Interface Swaps in a Minibinder Against Thymidine Kinase

The target is thymidine kinase.

Target sequence: MHVQGKLEIMMGPMRSNKTAELLRRADMRRQYAKQYVMVLKPSDDTKGGPGVVESRNPNGGGKMSAFEFKSSNPWEVLRAIHDKEQEIGKRVECIAIDEGQFVDQLFLFTKYLLDAGHDVLVAGLDLDFRAIPFGEMLNLSWLVNAYGGSITECMAYCACGARALYSQRLIDGKPAPHDSPIKMPGDSYEPRCAEHFVLPGKPH

Starting binder sequence: MTREEAEEVLRELSEELEEDFEDIDAGLELAELLSEQGMTPEQAHDFMAGLYVMGPKSFEEMLERAKRHFLN

Co-folded model of the target and the binder:
């Protein structure tokens, strides 16, 4: 008898409370379903180990201990899952992944976890600041169709009050050029609607 | 990945797990399958290490398990 897990996706732009929703669902499973939920956080560090997932929403945040793994190699997590199952004497029922847009091979990794019988929760950005699909977040919808679960479009709002669909990257208050480095001094992000989003220009 | 990269993955895996795998041809076939799924050598190494601790103790068993996950 083989029972596949189900996939819950929480996606949207910056400031849409995706991490808070992830933590809320993890807490509901821990408190009321008595499940062990293993929380994962990708990192560009070369070291797997203890970390924290924290909501940045000042009005409704929270945090949980997490297993921090190298974003370029999610497969190191498999040993960590086994070690945790040995420690607690039962299966890890649920795997929660924050910042899924940064996880290399997210689709294949998520599929593996579902096939192994874990429920999976994934939070992440659907689009990058250029309004291009961010990592493999949008690809996960195929797994919801195949394995069951849900897709939640987490909402943010533009300064004008309309629903924000985009994460506008600003460098010193101005829209970032298309080829801007991953991180710059003066970076900030704002949620923006389609009318007020400024598509980054191509490099000269 | 190249055959040389695959052989290095198997060698590094044997060292890390302290295991003398005898079914090297199955290991090379497994590495090829994982490369076809887009895995780098580092990713393939950690995938195989994960399978090893979870139950399969030979490359043939790992290969059978991987086929079920990635080909069906």
């Amino acid at each position: 008898m083989h029972v596949q897990g189900k996939l819950e996706i929480m996606m949207g732009p910056m400031r849409s409370n995706k991490t808070a929703e992830l933590l809320r669902r993890a807490d509901m499973r821990r408190q009321y379903a008595k499940q062990y939920v293993m929380v994962l956080k990708p990192s560009d560090d070369t070291k797997g180990g203890p970390g924290v997932v924290e909501s940045r929403n000042p009005n409704g945040g929270g945090k949980m201990s997490a297993f921090e793994f190298k974003s370029s190699n999610p497969w190191e997590v498999l040993r960590a899952i086994h070690d945790k199952e040995q420690e607690i004497g039962k299966r890890v029922e649920c795997i929660a992944i924050d910042e899924g847009q940064f996880v290399d091979q997210l689709f294949l990794f998520t599929k593996y976890l579902l096939d192994a019988g874990h429920d999976v929760l994934v939070a992440g950005l659907d689009l990058d600041f250029r309004a291009i699909p961010f990592g493999e977040m949008l690809n996960l919808s195929w797994l919801v169709n195949a394995y069951g679960g849900s897709i939640t479009e987490c909402m943010a709002y533009c300064a004008c009050g309309a629903r924000a669909l985009y994460s506008q990257r600003l460098i010193d208050g101005k829209p970032a050029p298309h080829d801007s480095p991953i991180k710059m001094p003066g970076d900030s992000y704002e949620p923006r609607c389609a009318e007020h989003f400024v598509l980054p220009g191509k490099p000269h | 990945m190249t055959r040389e990269e695959a052989e290095e993955v198997l060698r590094e895996l044997s060292e890390e797990l302290e295991e003398d795998f005898e079914d090297i041809d199955a290991g090379l076939e497994l590495a090829e399958l994982l490369s076809e799924q887009g895995m780098t050598p580092e990713q393939a190494h950690d995938f195989m290490a994960g399978l090893y601790v979870m139950g399969p103790k030979s490359f043939e068993e790992m290969l059978e398990r991987a086929k079920r996950h990635f080909l069906n």

All structures and outcomes described here are computed predictions, and none comes from experiment.

1. The first mutant, Q43L with D46H, ranks far lower than the starting design, which remains the incumbent. On binder helix 3, Gln43 hydrogen-bonds to the target's Asp104 and Ser72 backbone, and Asp46 to its Asn73. The mutant cannot be placed reliably on the target. Leucine's side chain cannot form such bonds, a plausible cost, though histidine may contribute too.

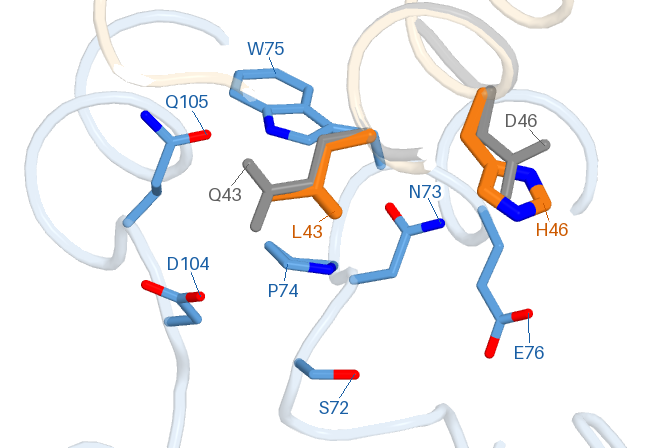
Q43L and D46H overlaid on the incumbent's pose near target Ser72, Asn73 and Asp104, with old side chains gray, new ones orange and target residues blue. Each close-up shows one of several predicted models, with close polar atoms joined by dashes; some don't hold up in repeat predictions, and the text doesn't count them.

2. M54F with H69T ranks lower than the incumbent. Binder Phe54 extends methionine's contact with target Leu78 to Ile81 and His82, but neighbouring Val53 loses target Arg79. On helix 4, Thr69 gives up histidine's packing and hydrogen bond with target Asp115. Either swap could be responsible.

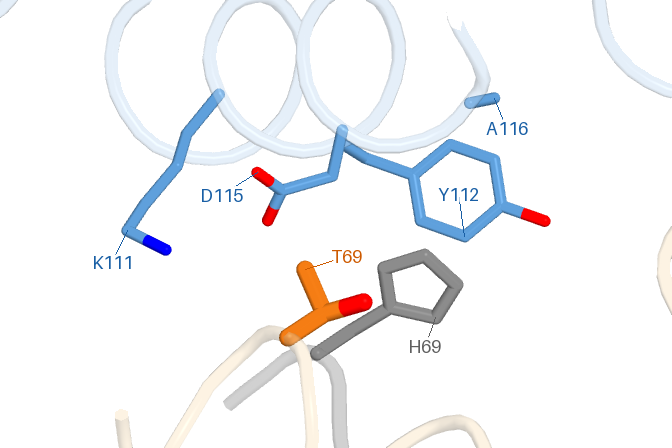
H69T beside target Lys111, Tyr112 and Asp115.

3. Pairing G38N with V53S ranks far lower. Binder Val53 lies against target Arg79 and His82, while Gly38, in a binder loop, only grazes target Gln105. No dependable binding mode emerges. Serine may sacrifice useful nonpolar packing, or the loop may need glycine's flexibility.

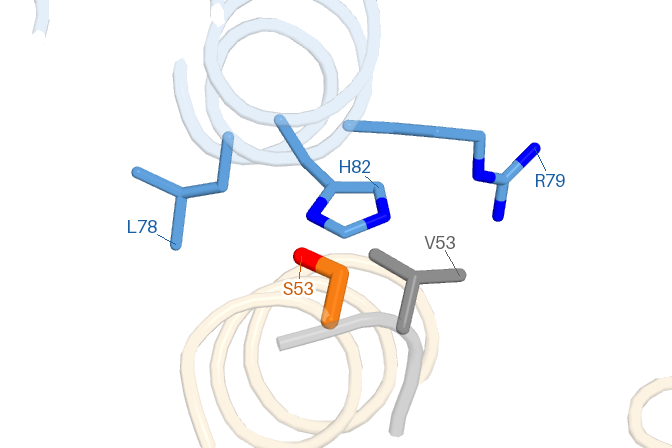
V53S near target Leu78, Arg79 and His82.

4. The mutant carrying E16D and V53A ranks lower. Asp16, on binder helix 1, keeps glutamate's charge but loses its salt bridge to target Arg79, presumably for lack of reach. Binder Ala53 retains target His82 yet also lets go of Arg79, so both shortenings withdraw from the same arginine.

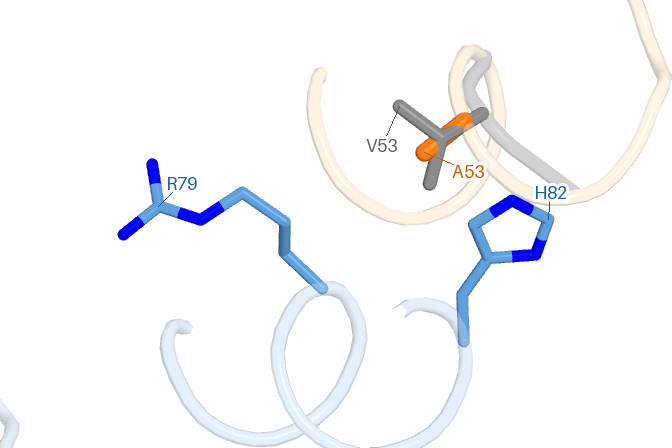
V53A beside target Arg79 and His82.

5. With F47I and H69V, the design ranks far lower. Phe47, on binder helix 3, spans target Trp75, Leu78 and Tyr112; isoleucine packs only against Trp75, with a backbone hydrogen bond to Tyr112. Binder Val69 loses the hydrogen bond to target Asp115. The binder shifts, and its Gln43 and Asp46 forfeit their original hydrogen bonds. New contacts, including a salt bridge from Asp46 to target Arg79, apparently do not compensate.

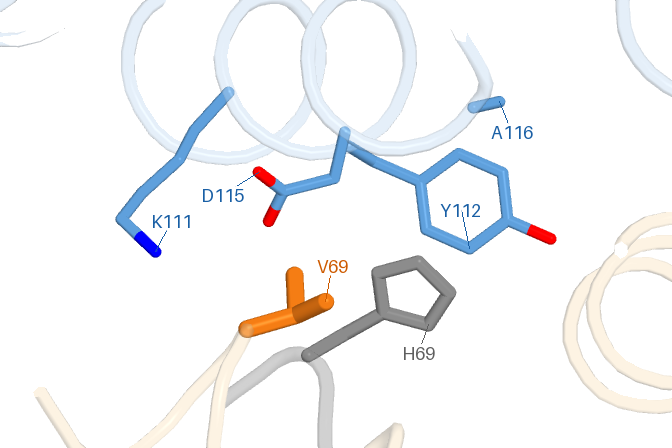
H69V near target Lys111, Tyr112 and Asp115.

6. L17V with F47T ranks far lower, and its placement is uncertain. Binder Leu17 merely brushes target Arg79, so suspicion falls on position 47, where a small, polar threonine is unlikely to cover the hydrophobic surface beneath phenylalanine. Leu17 could still matter to the fold.

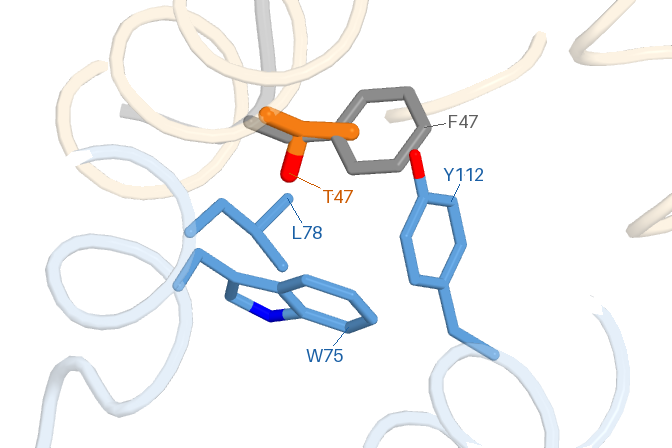
F47T facing target Trp75, Leu78 and Tyr112.

7. The single swap M39H ranks far lower. Met39, in the loop before binder helix 3, rests on target Trp75, whereas the histidine mutant yields no convincing complex. A polar imidazole is probably a poor substitute for a pliable, nonpolar chain here.

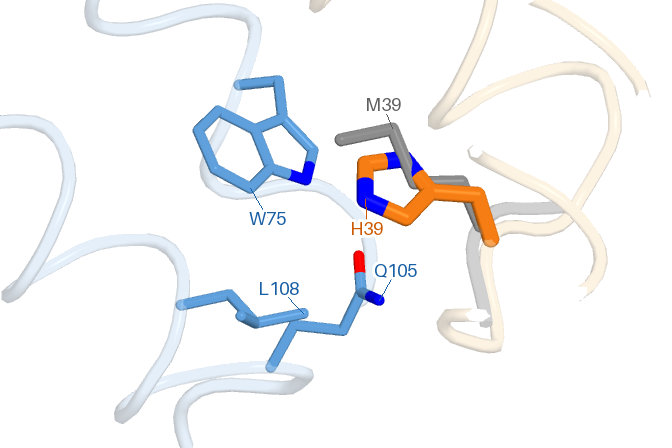
M39H near target Trp75, Gln105 and Leu108.

8. Combining E42D and F47I ranks far lower, with no reliable docked arrangement. In the incumbent, binder Glu42 forms a salt bridge with target Lys70, which aspartate may struggle to reach. Every mutant so far lacking binder Phe47 has fallen sharply, implicating its ring, although none changes it alone.

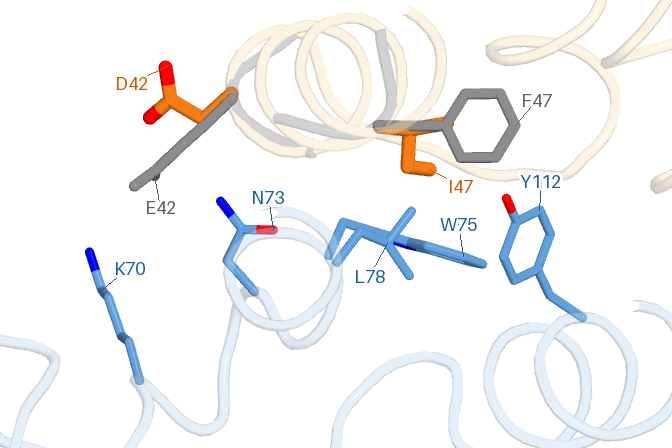
E42D and F47I overlaid on the incumbent's pose near target Lys70, Trp75, Leu78 and Tyr112.

9. E64D with H69S ranks higher and becomes the incumbent. Binder Ser69 reproduces histidine's contacts: a backbone hydrogen bond to target Lys111, packing against Tyr112 and Asp115, and a hydrogen bond to Asp115. Position 64, also on helix 4, makes no lasting target contact in either form. The contacts do not explain the gain.

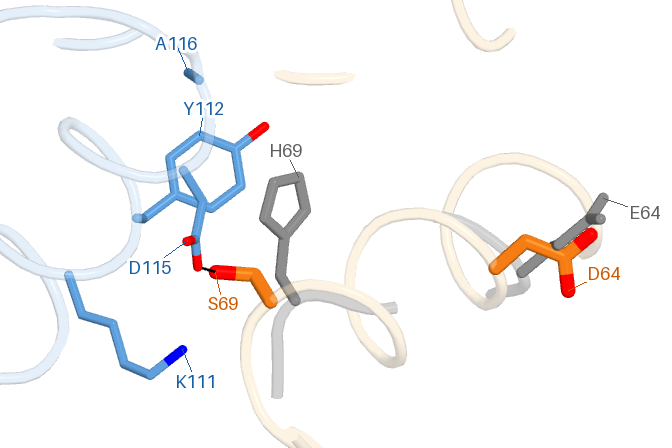
H69S and E64D, shown with target Lys111, Tyr112 and Asp115.

10. E16D together with Q43I ranks far lower than the new incumbent. Binder Asp16 again loses target Arg79, while Ile43 touches only target Asn73, abandoning Trp75 and the hydrogen bonds to Ser72 and Asp104. Binder Asp46 and Phe47 shed some packing as well, suggesting that glutamine's amide helps seat helix 3.

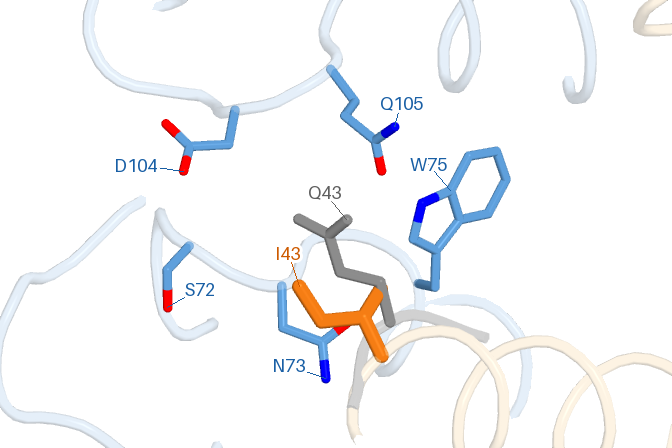
Q43I near target Ser72, Asn73, Trp75 and Asp104.

11. A49L with D64E ranks about level, and neither swap is kept. Leu49, on binder helix 3, leans on target Arg79, which alanine scarcely reaches, while binder Glu64 has no stable target contact. Unless the effects cancel, this reversal suggests that Ser69 accounts for the earlier gain.

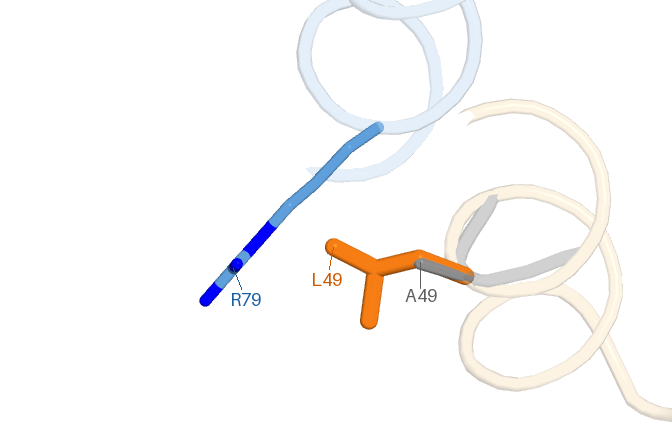
A49L beside target Arg79.

12. M39F alone ranks higher and is carried forward. Binder Phe39 keeps target Trp75 and adds Gln105, although binder Gln37 and Ser69 stop packing against target Leu108 and Asp115, respectively. Since histidine is also aromatic, the preference seems to be for a broad nonpolar surface rather than simply a ring.

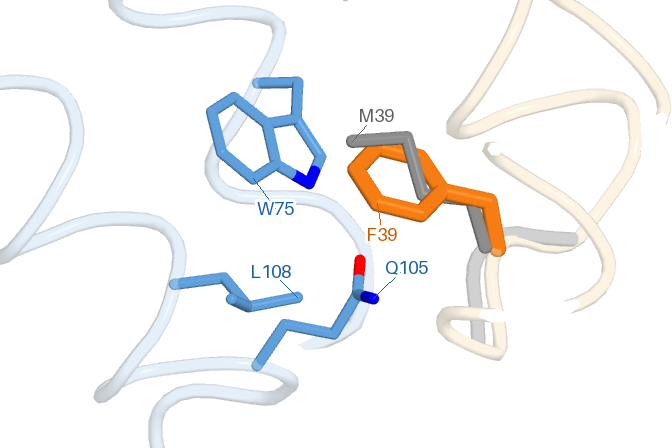
M39F near target Trp75, Gln105 and Leu108.

13. Adding L17F and M54L ranks higher, and both swaps join the incumbent. Binder Leu54 holds target Leu78 and gains His82, while Phe17 remains marginal to target Arg79. Phenylalanine at 54 also reaches His82 in a lower-ranking mutant, so that contact guarantees nothing. Leucine's smaller size may fit better, or Phe17 may support the fold.

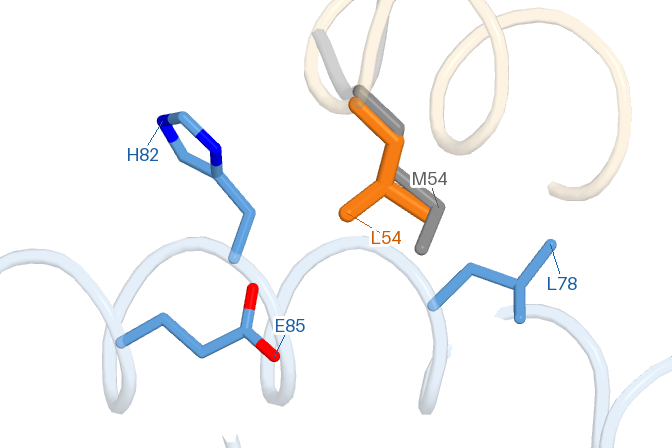
M54L beside target Leu78, His82 and Glu85.

14. The G50F mutant ranks lower. Gly50, on binder helix 3, only skims target Leu78 and Arg79. Phenylalanine presses against Leu78 and Tyr112, but binder Asp46 loses its packing with target Asn73 and Trp75, and binder Leu51 loses Tyr112. The ring probably crowds a closely fitted helix face.

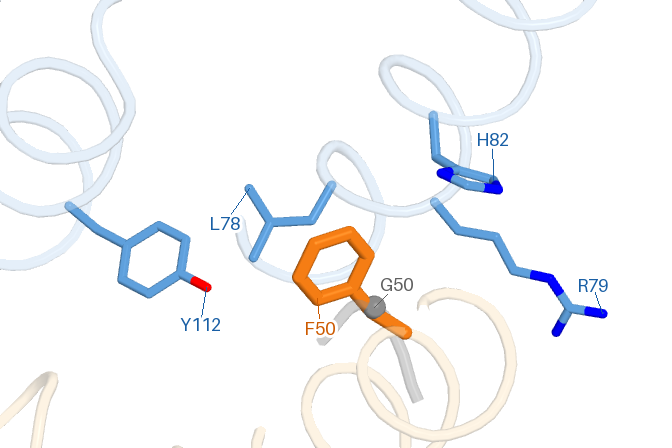
G50F facing target Leu78, Arg79, His82 and Tyr112.

15. H45F with S69T ranks about the same, leaving the incumbent in place. Binder Phe45 makes glancing contact with target Arg79, where histidine has no steady partner. Binder Thr69 trades the hydrogen bond to target Asp115 for packing against Lys111 and Tyr112, so that bond appears replaceable.

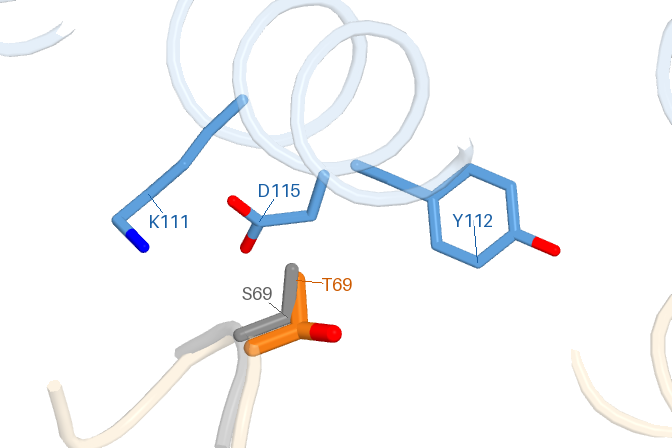
S69T beside target Lys111, Tyr112 and Asp115.

16. Q37L with K67E ranks far lower and gives no trustworthy pose. Gln37, on binder helix 2, has a backbone hydrogen bond to target Gln105, and binder Lys67 has no persistent target contact. These contacts leave the fall unexplained; the added hydrophobic group or reversed charge may disturb the binder itself.

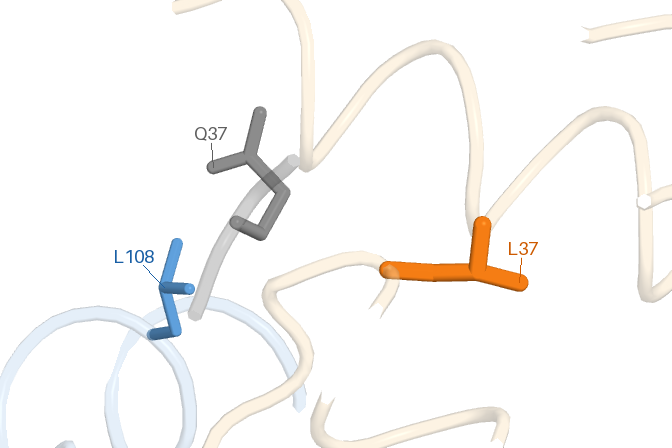
Q37L overlaid on the incumbent's pose near target Leu108.

The best design overall is mutant 13, carrying L17F, M39F, M54L, E64D and H69S. It ranks far higher than the start, and its interface is predicted with confidence.

Final binder sequence: MTREEAEEVLRELSEEFEEDFEDIDAGLELAELLSEQGFTPEQAHDFMAGLYVLGPKSFEEMLDRAKRSFLN

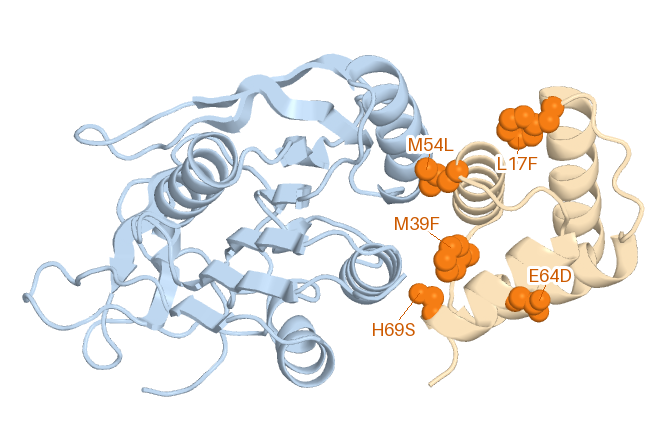
The final complex, with the target pale blue, the binder pale orange and side chains that differ from the start as orange spheres.

The predictions favor a binder that covers target Trp75, Leu78, His82 and Tyr112 with well-fitted nonpolar side chains. Phenylalanine at binder position 39 has the most direct support. Paired swaps also point to phenylalanine at 47, valine at 53 and, more tentatively, leucine at 54. Binder Leu51 and Phe70 extend this surface but are untested.

Around that patch, the predictions favor polar groups with adequate reach: binder Gln43 for target Ser72 and Asp104, binder Asp46 for target Asn73, and binder Glu16 for target Arg79. Serine suits position 69, and threonine may be tolerated. The changes to avoid, on this computed evidence, are histidine at 39, a bulky ring at 50, loss of the ring at 47, nonpolar replacements at 43, and shorter side chains at 16 and 53. The paired swaps at 37 and 67 also warrant caution, despite how little those positions touch the target.